Designing a minibinder against an archaeal nucleic acid-binding protein

The surface covered by the binder was a patchwork of short helices and loops, with a cluster of acidic side chains, several arginines and some exposed nonpolar spots. It belonged to a nucleic acid-binding protein from a Nitrosopumilaceae archaeon, possibly a single domain of it. Nothing here was measured: every structure and every effect on binding was predicted.

Target sequence: MFIFDSTTLIAIFMEAGRPDLVEMLLELDMHLVVPSNVWQHEIIDPTTRNGVAGYVSTGKMTILDINTLEEIDKFRAEVSDPKSYAYGLGELDVILAYKKISPSGTAARCVLDDRPARNLATRLGIKFTGLLGLLDALADRGIMGRGEADEIKRRLRKGGFRMKPASASGDHGRGV

Starting binder, a helical protein of 63 residues: SLTREQYIRKYGGRFGPEYVELLLQRSEEDQFTILRKLIDRYGSEDDDEEFEALFRNRSAFYR

Computed backbone of the complex, before any changes:
């Protein structure tokens, strides 16, 4: 299960203009989910909004309603401190959804492309990926040509997208 | 330093005036969260410092 934050979805639909990436990602045998608070609070542009809604209507993506606002507020209180970022409902919904799903034995991965969300995941020892990692996975599996993956990366960089490696994504002991 | 609306116009403006108007109509919490993500993606190093200060002040109100 890939659990998406808004930043990755906006990059797919609006910045890259590649809604077909959703169909390629389905070939990785992972469910594509958007937490309900990411959907409700963070996806406001018509291009991304309509793109995601279209895939939800055909069963290719799911809006995941697994966390109440009360649960998210409690989680925010647990992970916040004076030196940390003020976390939004969306990234807390992503991370808390991962924490609920992962113990069931379901393969799950957070998809995070912003620094505060990545820093929180790293601090909690949670594995994550980002759009660069997904493009590499598609190329590594032969679902997308390496040249095509590189072209998408170049287009995103030309548009000003600051893509940072998800270097902490597999290493629970490397935080801080 | 810039106001929240000035930040929204600066960083939201790259997606056009319709996006800016949609963002201005959102709650303050939604505006702050979306703005944080825009600054993280498109901001300069100086904006990163202001963003860190703004974000920390916000966290004190969500305890």
């Amino acid at each position: 299960m890939f659990i998406f934050d808004s930043t990755t979805l906006i990059a797919i639909f609006m910045e890259a203009g590649r809604p077909d990436l959703v169909e390629m990602l389905l070939e990785l045998d992972m469910h594509l989910v958007v937490p309900s608070n990411v959907w409700q609070h963070e996806i406001i542009d018509p291009t991304t909004r309509n793109g995601v809604a279209g895939y939800v209507s055909t069963g290719k993506m799911t809006i995941l309603d697994i966390n109440t606002l009360e649960e998210i507020d409690k989680f925010r209180a647990e992970v916040s401190d004076p030196k940390s970022y003020a976390y939004g409902l969306g990234e807390l919904d992503v991370i808390l959804a991962y924490k609920k799903i992962s113990p069931s034995g379901t393969a799950a991965r957070c998809v995070l492309d912003d620094r505060p969300a990545r820093n929180l995941a790293t601090r909690l020892g949670i594995k994550f990926t980002g759009l660069l990692g997904l493009l590499d996975a598609l190329a590594d599996r032969g679902i997308m040509g390496r040249g095509e993956a590189d072209e998408i990366k170049r287009r995103l960089r030309k548009g000003g997208f600051r893509m940072k490696p998800a270097s902490a994504s597999g290493d629970h002991g490397r935080g801080v | 330093s810039l106001t929240r609306e000035q930040y929204i116009r600066k960083y939201g403006g790259r997606f056009g005036p319709e996006y800016v108007e949609l963002l201005l109509q959102r709650s303050e919490e939604d505006q702050f969260t979306i703005l944080r993500k825009l600054i993280d993606r498109y901001g300069s190093e100086d904006d990163d410092e202001e963003f860190e200060a703004l974000f920390r002040n916000r966290s004190a109100f969500y305890r």

The binder's second helix lay over the target's Ile44 and Pro46. Its third helix ran past target His41 and Glu42 toward Asp114 and Arg115, and its fourth reached the target loop carrying Tyr85 and Ala86. Mutations, always in the binder, were chosen by a script. Each candidate was built from and compared with the working design, meaning the best one so far.

With Thr33Lys+Arg56Met, the prediction was much looser binding. Binder Thr33 had rested against target Glu42, while binder Arg56 had only grazed target residues Pro82 to Ser84. The candidate could not be placed reliably on the target, so its new contacts were unknown. A long lysine may have been hard to fit where a short threonine sat, but neither mutation was tested alone. The pair was dropped.

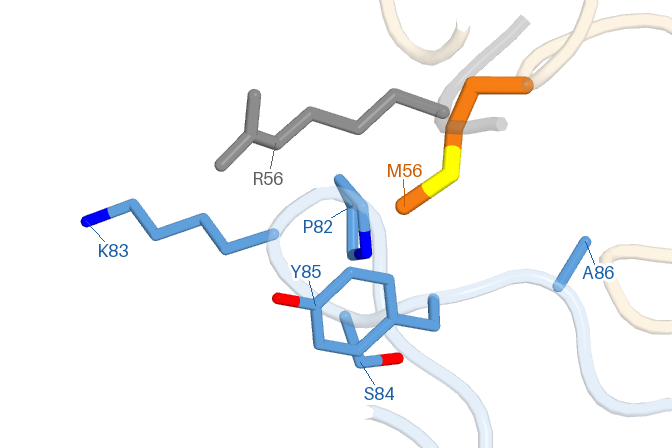
Arg56Met, overlaid on the earlier design's pose beside target Pro82 to Ala86, with the old side chain gray, the new one orange and target residues blue. Here and below, any dashes link polar atoms that lie close in one sampled model; the text follows the consensus of the predictions, so the two can differ.

Predicted binding with Glu52Leu held steady. The glutamate, in the fourth helix, had hardly reached target Tyr85, whereas leucine settled against it, as suits a nonpolar side chain beside an aromatic ring. Elsewhere, binder Ile39 lost its backbone hydrogen bond to target Arg162. Gain and loss may have cancelled, and the working design stayed as it was.

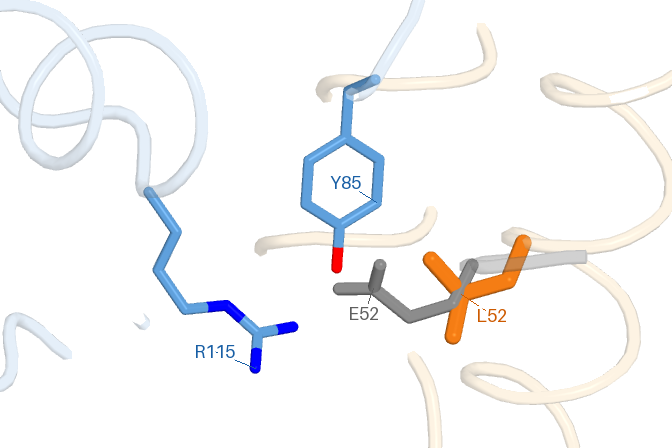
Glu52Leu with target Tyr85 and Arg115.

Against the working design, Lys37Tyr was predicted to lose on binding. From the third helix, the lysine had formed salt bridges with the target's Asp5, Glu42, Glu91 and Asp114. The tyrosine version had no dependable pose. A bulky neutral ring cannot balance a cluster of carboxylates, which probably explained the loss, and lysine was retained.

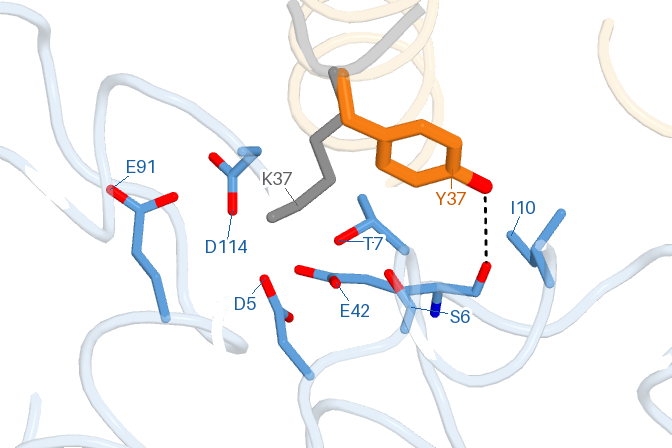
Lys37Tyr with target residues including Asp5, Glu42, Glu91 and Asp114.

The Phe55Ile mutation left computed affinity essentially unaltered. The phenylalanine, in the fourth helix, had leaned on target Tyr85 and Ala86, and the smaller isoleucine merely brushed them. That ring contact apparently contributed little. With nothing gained, the mutation was set aside.

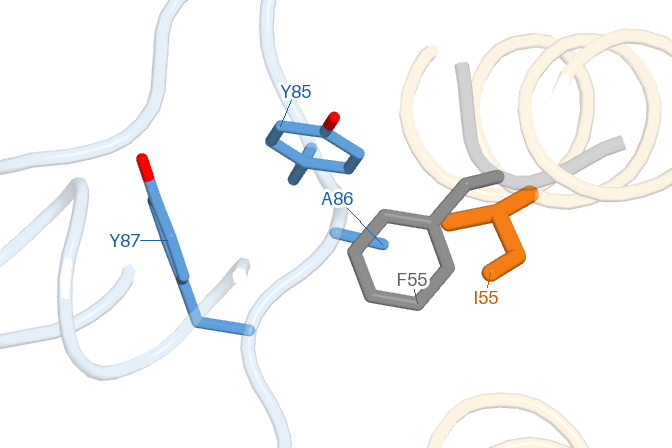
Phe55Ile with target Tyr85, Ala86 and Tyr87.

Leu23Val gave a binder predicted to be on par with the working design. Shortening this second-helix side chain nearly removed its contact with target Ile44, and binder Ile34 came away from target Glu42. Meanwhile binder Arg41 and Tyr42 gained contact with target Ile10 and Glu15, respectively, perhaps in compensation. Leucine stayed.

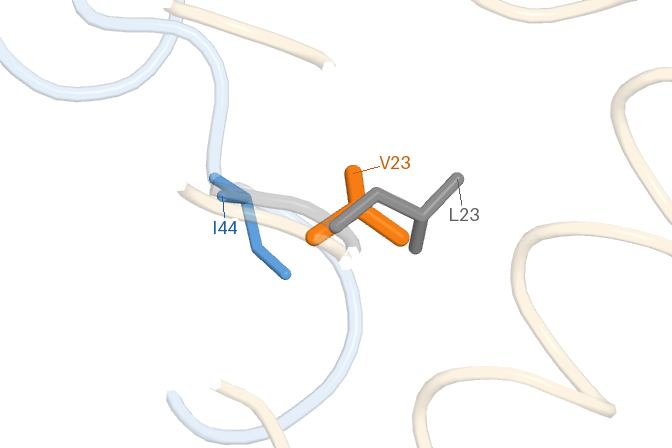
Leu23Val with target Ile44.

Introducing Asp48Asn+Glu52Asp brought tighter predicted binding. In the fourth helix, Asp48 had formed salt bridges with target Arg115 and Arg162, while the neutral asparagine only skimmed Arg115. Binder Glu45 now paired with that arginine instead. Asp52, shorter than the glutamate that had grazed target Tyr85, hydrogen-bonded to the backbone of target Ala86, and binder Arg56 bonded to the backbone of target Asp81. Binder Arg36 traded its salt bridge with target Glu91 for contact with target Tyr85. A better grip on this loop may have outweighed the lost charge pairs, though neither mutation could be credited alone. Both entered the working design.

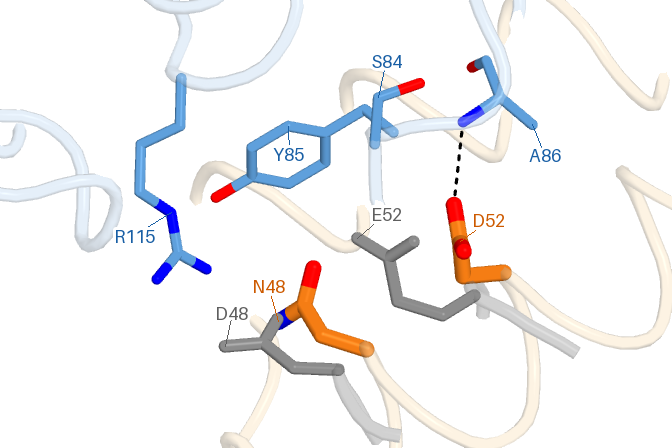
Asp48Asn+Glu52Asp, with the earlier binder overlaid on the candidate's pose, beside target Ser84, Tyr85, Ala86 and Arg115.

Modelled binding with Asp40Tyr worsened. The third-helix aspartate had held target Arg115 through both a salt bridge and a hydrogen bond to its backbone, despite lying near the like charge of target Asp114. Tyrosine lay against those residues and target Arg162, with a backbone hydrogen bond to the latter, but gave up the bonds to Arg115. Binder Arg56 also lost backbone bonds to the target loop. Ring packing seemed a poor substitute for the carboxylate, and the candidate was dropped.

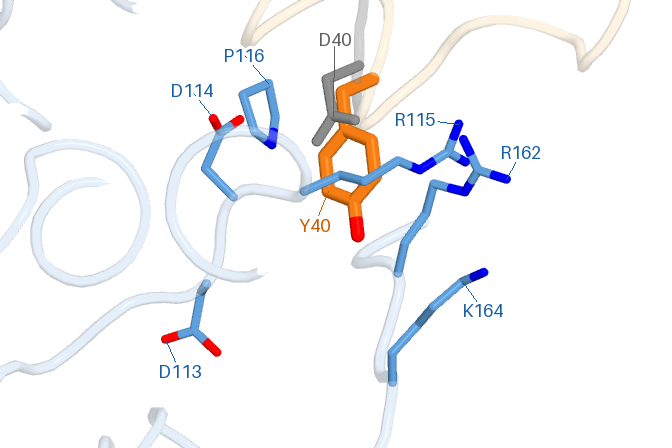
Asp40Tyr with target residues including Asp114, Arg115, Pro116 and Arg162.

Against the working design, Tyr19Arg was predicted to lose heavily. The tyrosine, in the second helix, had covered target Ile44 and Asp45. Arginine touched only Asp45 and made no salt bridge with it, despite their opposite charges. Binder Arg36 and Arg56 also lost contacts with the target loop. Uncovering the nonpolar Ile44 was a plausible cause, and tyrosine was kept.

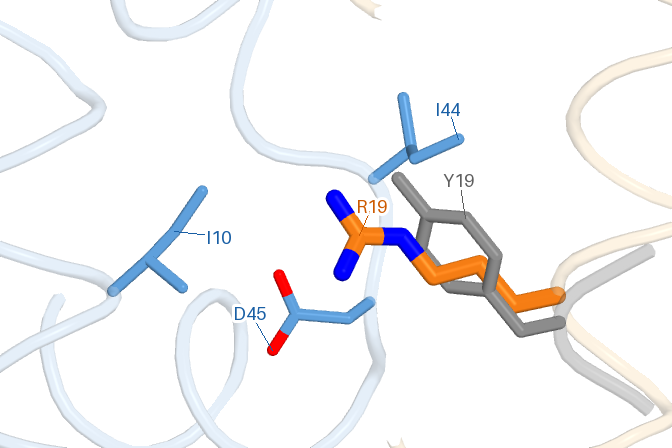
Tyr19Arg with target Ile10, Ile44 and Asp45.

The Thr33Ser mutation increased computed affinity. Serine kept threonine's contact with target Glu42 and added a hydrogen bond to the backbone of target Leu89. Removing a methyl group may have freed the hydroxyl to reach that partner. The gain came even though binder Arg36 left target Tyr85, binder Arg56 lost its bond to target Asp81, and binder Arg58 approached the like charge of target Arg76. Ser33 joined the working design.

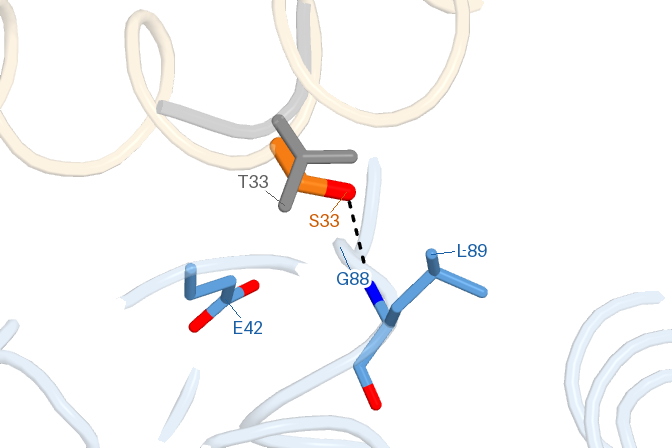
Thr33Ser with target Glu42, Gly88 and Leu89.

Asp40Tyr, on this updated background, gave a much poorer predicted binder. Tyrosine now lay against target Tyr85 and Pro116, abandoning the aspartate's bonds to target Arg115. The salt bridges from binder Lys37 to target Asp114 and from binder Glu45 to target Arg115 also vanished, suggesting that the ring disturbed the surrounding charge network. It was not adopted.

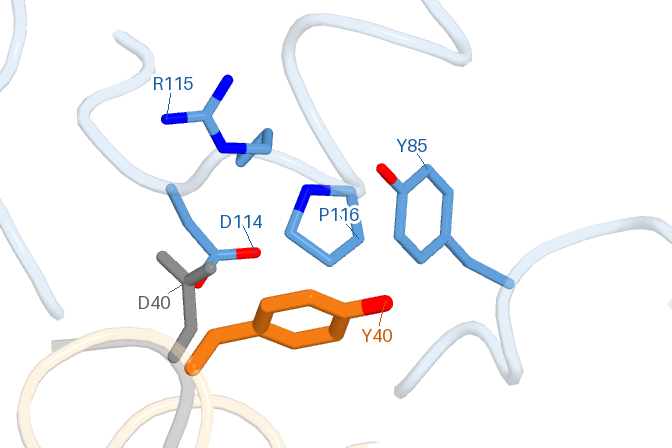
Asp40Tyr with target Tyr85, Asp114, Arg115 and Pro116.

With Arg9Glu+Asp40Tyr, the model showed far looser binding. Position 9, in the first helix, had no lasting contact with the target as either residue. Tyr40 again sat against target Tyr85 and Pro116 in place of bonding to target Arg115. Since Asp40Tyr alone had produced a large loss on the same background, it was probably enough to explain this one. Neither mutation was kept.

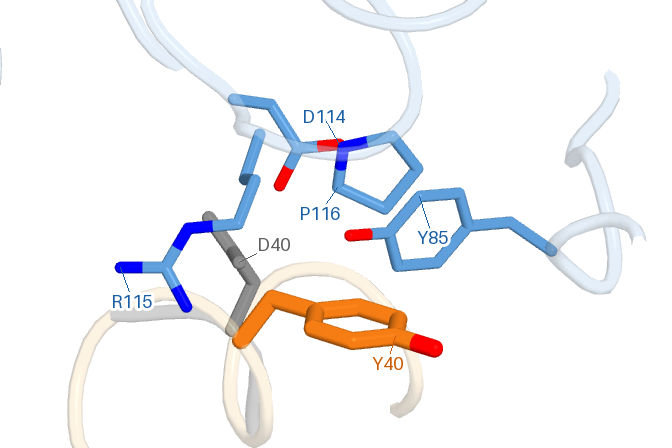
Asp40Tyr, from the Arg9Glu+Asp40Tyr candidate, with target Tyr85, Asp114, Arg115 and Pro116.

Predicted binding with Glu29Tyr+Asp30Thr declined. At the start of the third helix, tyrosine preserved the glutamate's contact with target Leu89 but could not replace its salt bridge to target Arg76. Threonine, like aspartate, touched and hydrogen-bonded to target His41. Binder Phe55 also shifted off target Tyr87 and Gly88. The missing salt bridge was a reasonable suspect, but the mutations were not separated, and both were discarded.

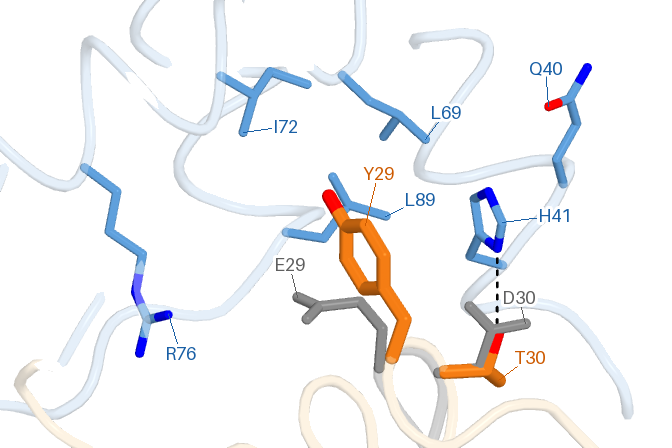
Glu29Tyr+Asp30Thr with target residues including His41, Arg76 and Leu89.

Against the working design, Arg14Tyr was predicted to win on binding. The first-helix arginine by then only grazed target Gly159, and tyrosine made no persistent contact at all, so direct contacts did not explain the gain. The effect may have been indirect: neighboring binder Phe15 gained contact with target Ile10 and Glu15, and binder Tyr42 hydrogen-bonded to the backbone of target Gly159. Tyr14 was carried forward.

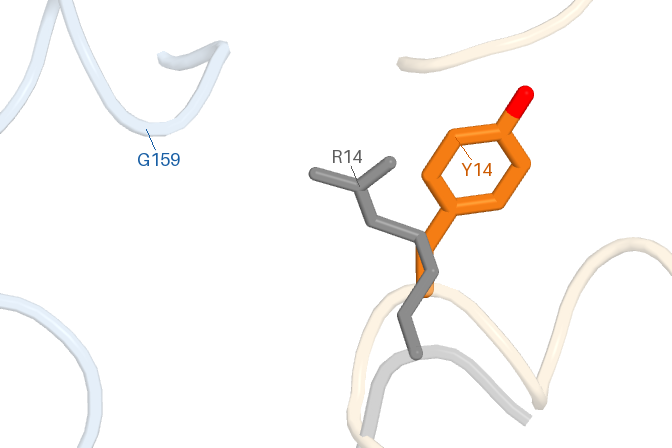
Arg14Tyr with target Gly159.

With Tyr14 in place, the Asp40Tyr mutation decreased computed affinity. The ring once more exchanged the aspartate's bonds to target Arg115 for contact with target Tyr85 and Pro116, and binder Lys37 and Glu45 lost their respective salt bridges to target Asp114 and Arg115. A loss that recurred across backgrounds pointed to a real preference in the model for aspartate, which stayed.

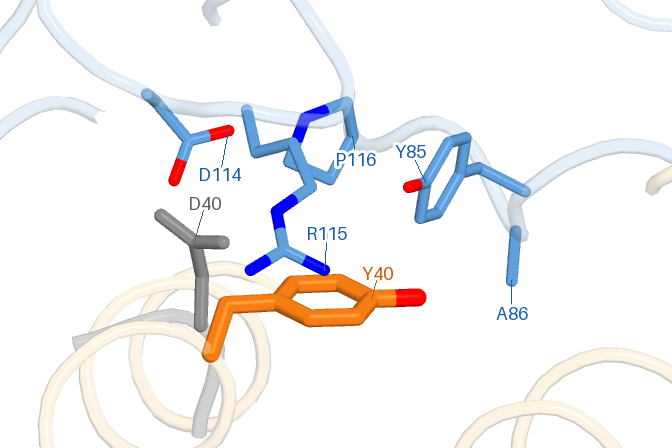
Asp40Tyr with target Tyr85, Ala86, Asp114, Arg115 and Pro116.

Glu45Gly gave a binder expected to match the working design. Glycine removed this fourth-helix salt bridge to target Arg115 and offered no steady contact in return. The bridge seemed dispensable, perhaps because binder Asp40 already paired with the same arginine. The working design was unchanged.

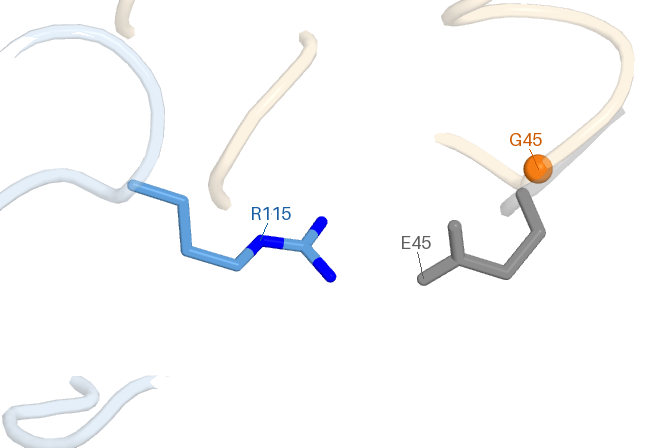
Glu45Gly with target Arg115.

Introducing Asn48Glu+Phe55Met led to looser predicted binding, although both side chains gained contact. Glutamate formed a salt bridge with target Arg115, which asparagine had only skimmed, and methionine rested on target Ala86, which phenylalanine by then hardly reached. However, binder Glu45 lost its bridge to Arg115, and binder Asp52 lost its hold on target Tyr85 and Ala86. The new contacts may have displaced more useful ones, with the share of each mutation unknown. The pair was dropped.

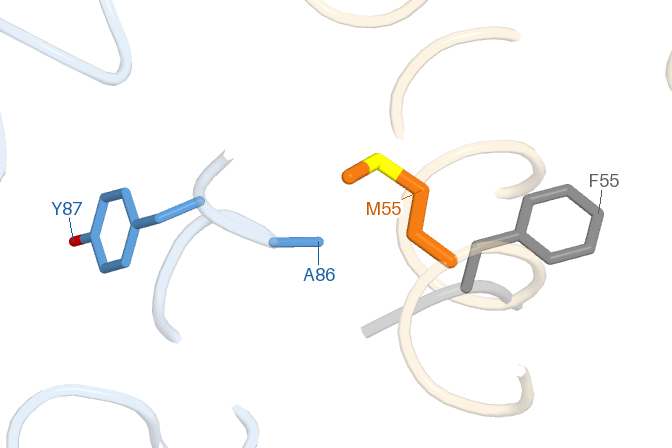
Phe55Met, from the Asn48Glu+Phe55Met candidate, with target Ala86 and Tyr87.

Modelled binding with Asp30Glu+Glu45Gln held level. The longer acid at position 30 still touched and hydrogen-bonded to target His41. Glutamine at position 45 gave up the salt bridge to target Arg115, in keeping with the earlier indication that it mattered little. Neither mutation was adopted.

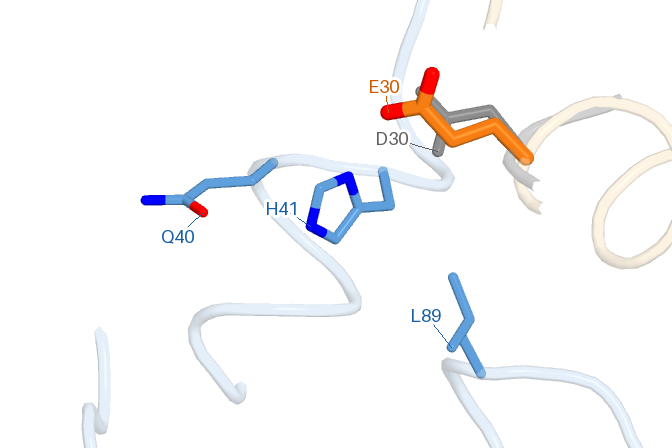
Asp30Glu, from the Asp30Glu+Glu45Gln candidate, with target Gln40, His41 and Leu89.

Against the working design, Leu23Phe was predicted to lose by a wide margin. Phenylalanine contacted target Ile44 just as leucine had, but other contacts shifted: binder Phe15 left target Glu15, binder Arg41 left target Gly160, and binder Tyr42 swapped its bond to target Gly159 for one to target Glu15. Since the smaller valine had been tolerated, the larger ring may have pushed the helices out of position. Leucine remained.

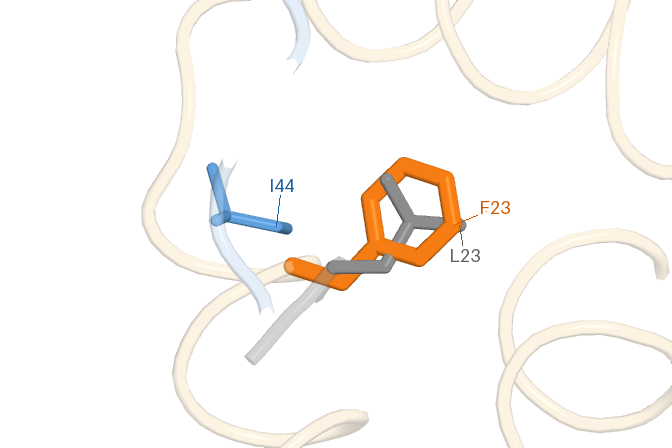
Leu23Phe with target Ile44.

The best design overall carried Arg14Tyr+Thr33Ser+Asp48Asn+Glu52Asp. It was predicted to bind far better than the starting design, with a confidently modelled interface.

Final binder sequence: SLTREQYIRKYGGYFGPEYVELLLQRSEEDQFSILRKLIDRYGSEDDNEEFDALFRNRSAFYR

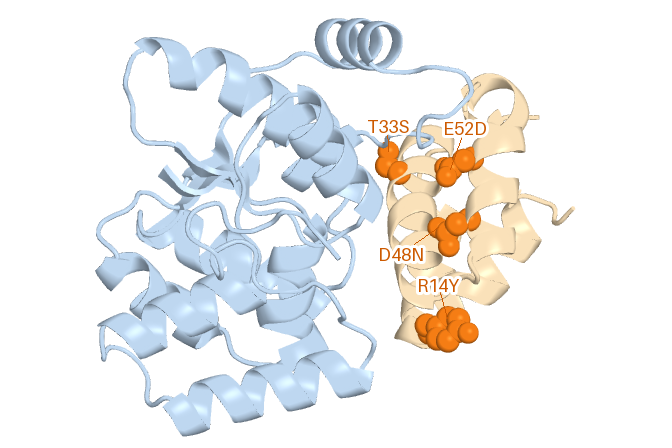
The whole final complex, with the target pale blue, the binder pale orange and side chains that differ from the start as orange spheres.

For this target, the predictions favored complementary charges from the binder's third helix: lysine at position 37 for the acidic cluster of target Asp5, Glu91 and Asp114, and aspartate at position 40 for target Arg115. With less certainty, they favored glutamate at position 29 for target Arg76. They also favored nonpolar cover over target Ile44, with tyrosine at binder position 19 and a modest aliphatic side chain at 23. Short polar residues suited the target's exposed backbone, with serine at binder position 33 reaching target Leu89 and aspartate at 52 reaching target Ala86, the latter supported only together with asparagine at 48. Tyrosine was preferred at binder position 14, apparently for indirect reasons, while position 45 tolerated losing its charge.

The predictions argued against tyrosine at binder positions 37 and 40, arginine at 19 and phenylalanine at 23. They also cautioned against valuing a new contact in isolation, since a side chain could gain a partner while the interface around it lost others.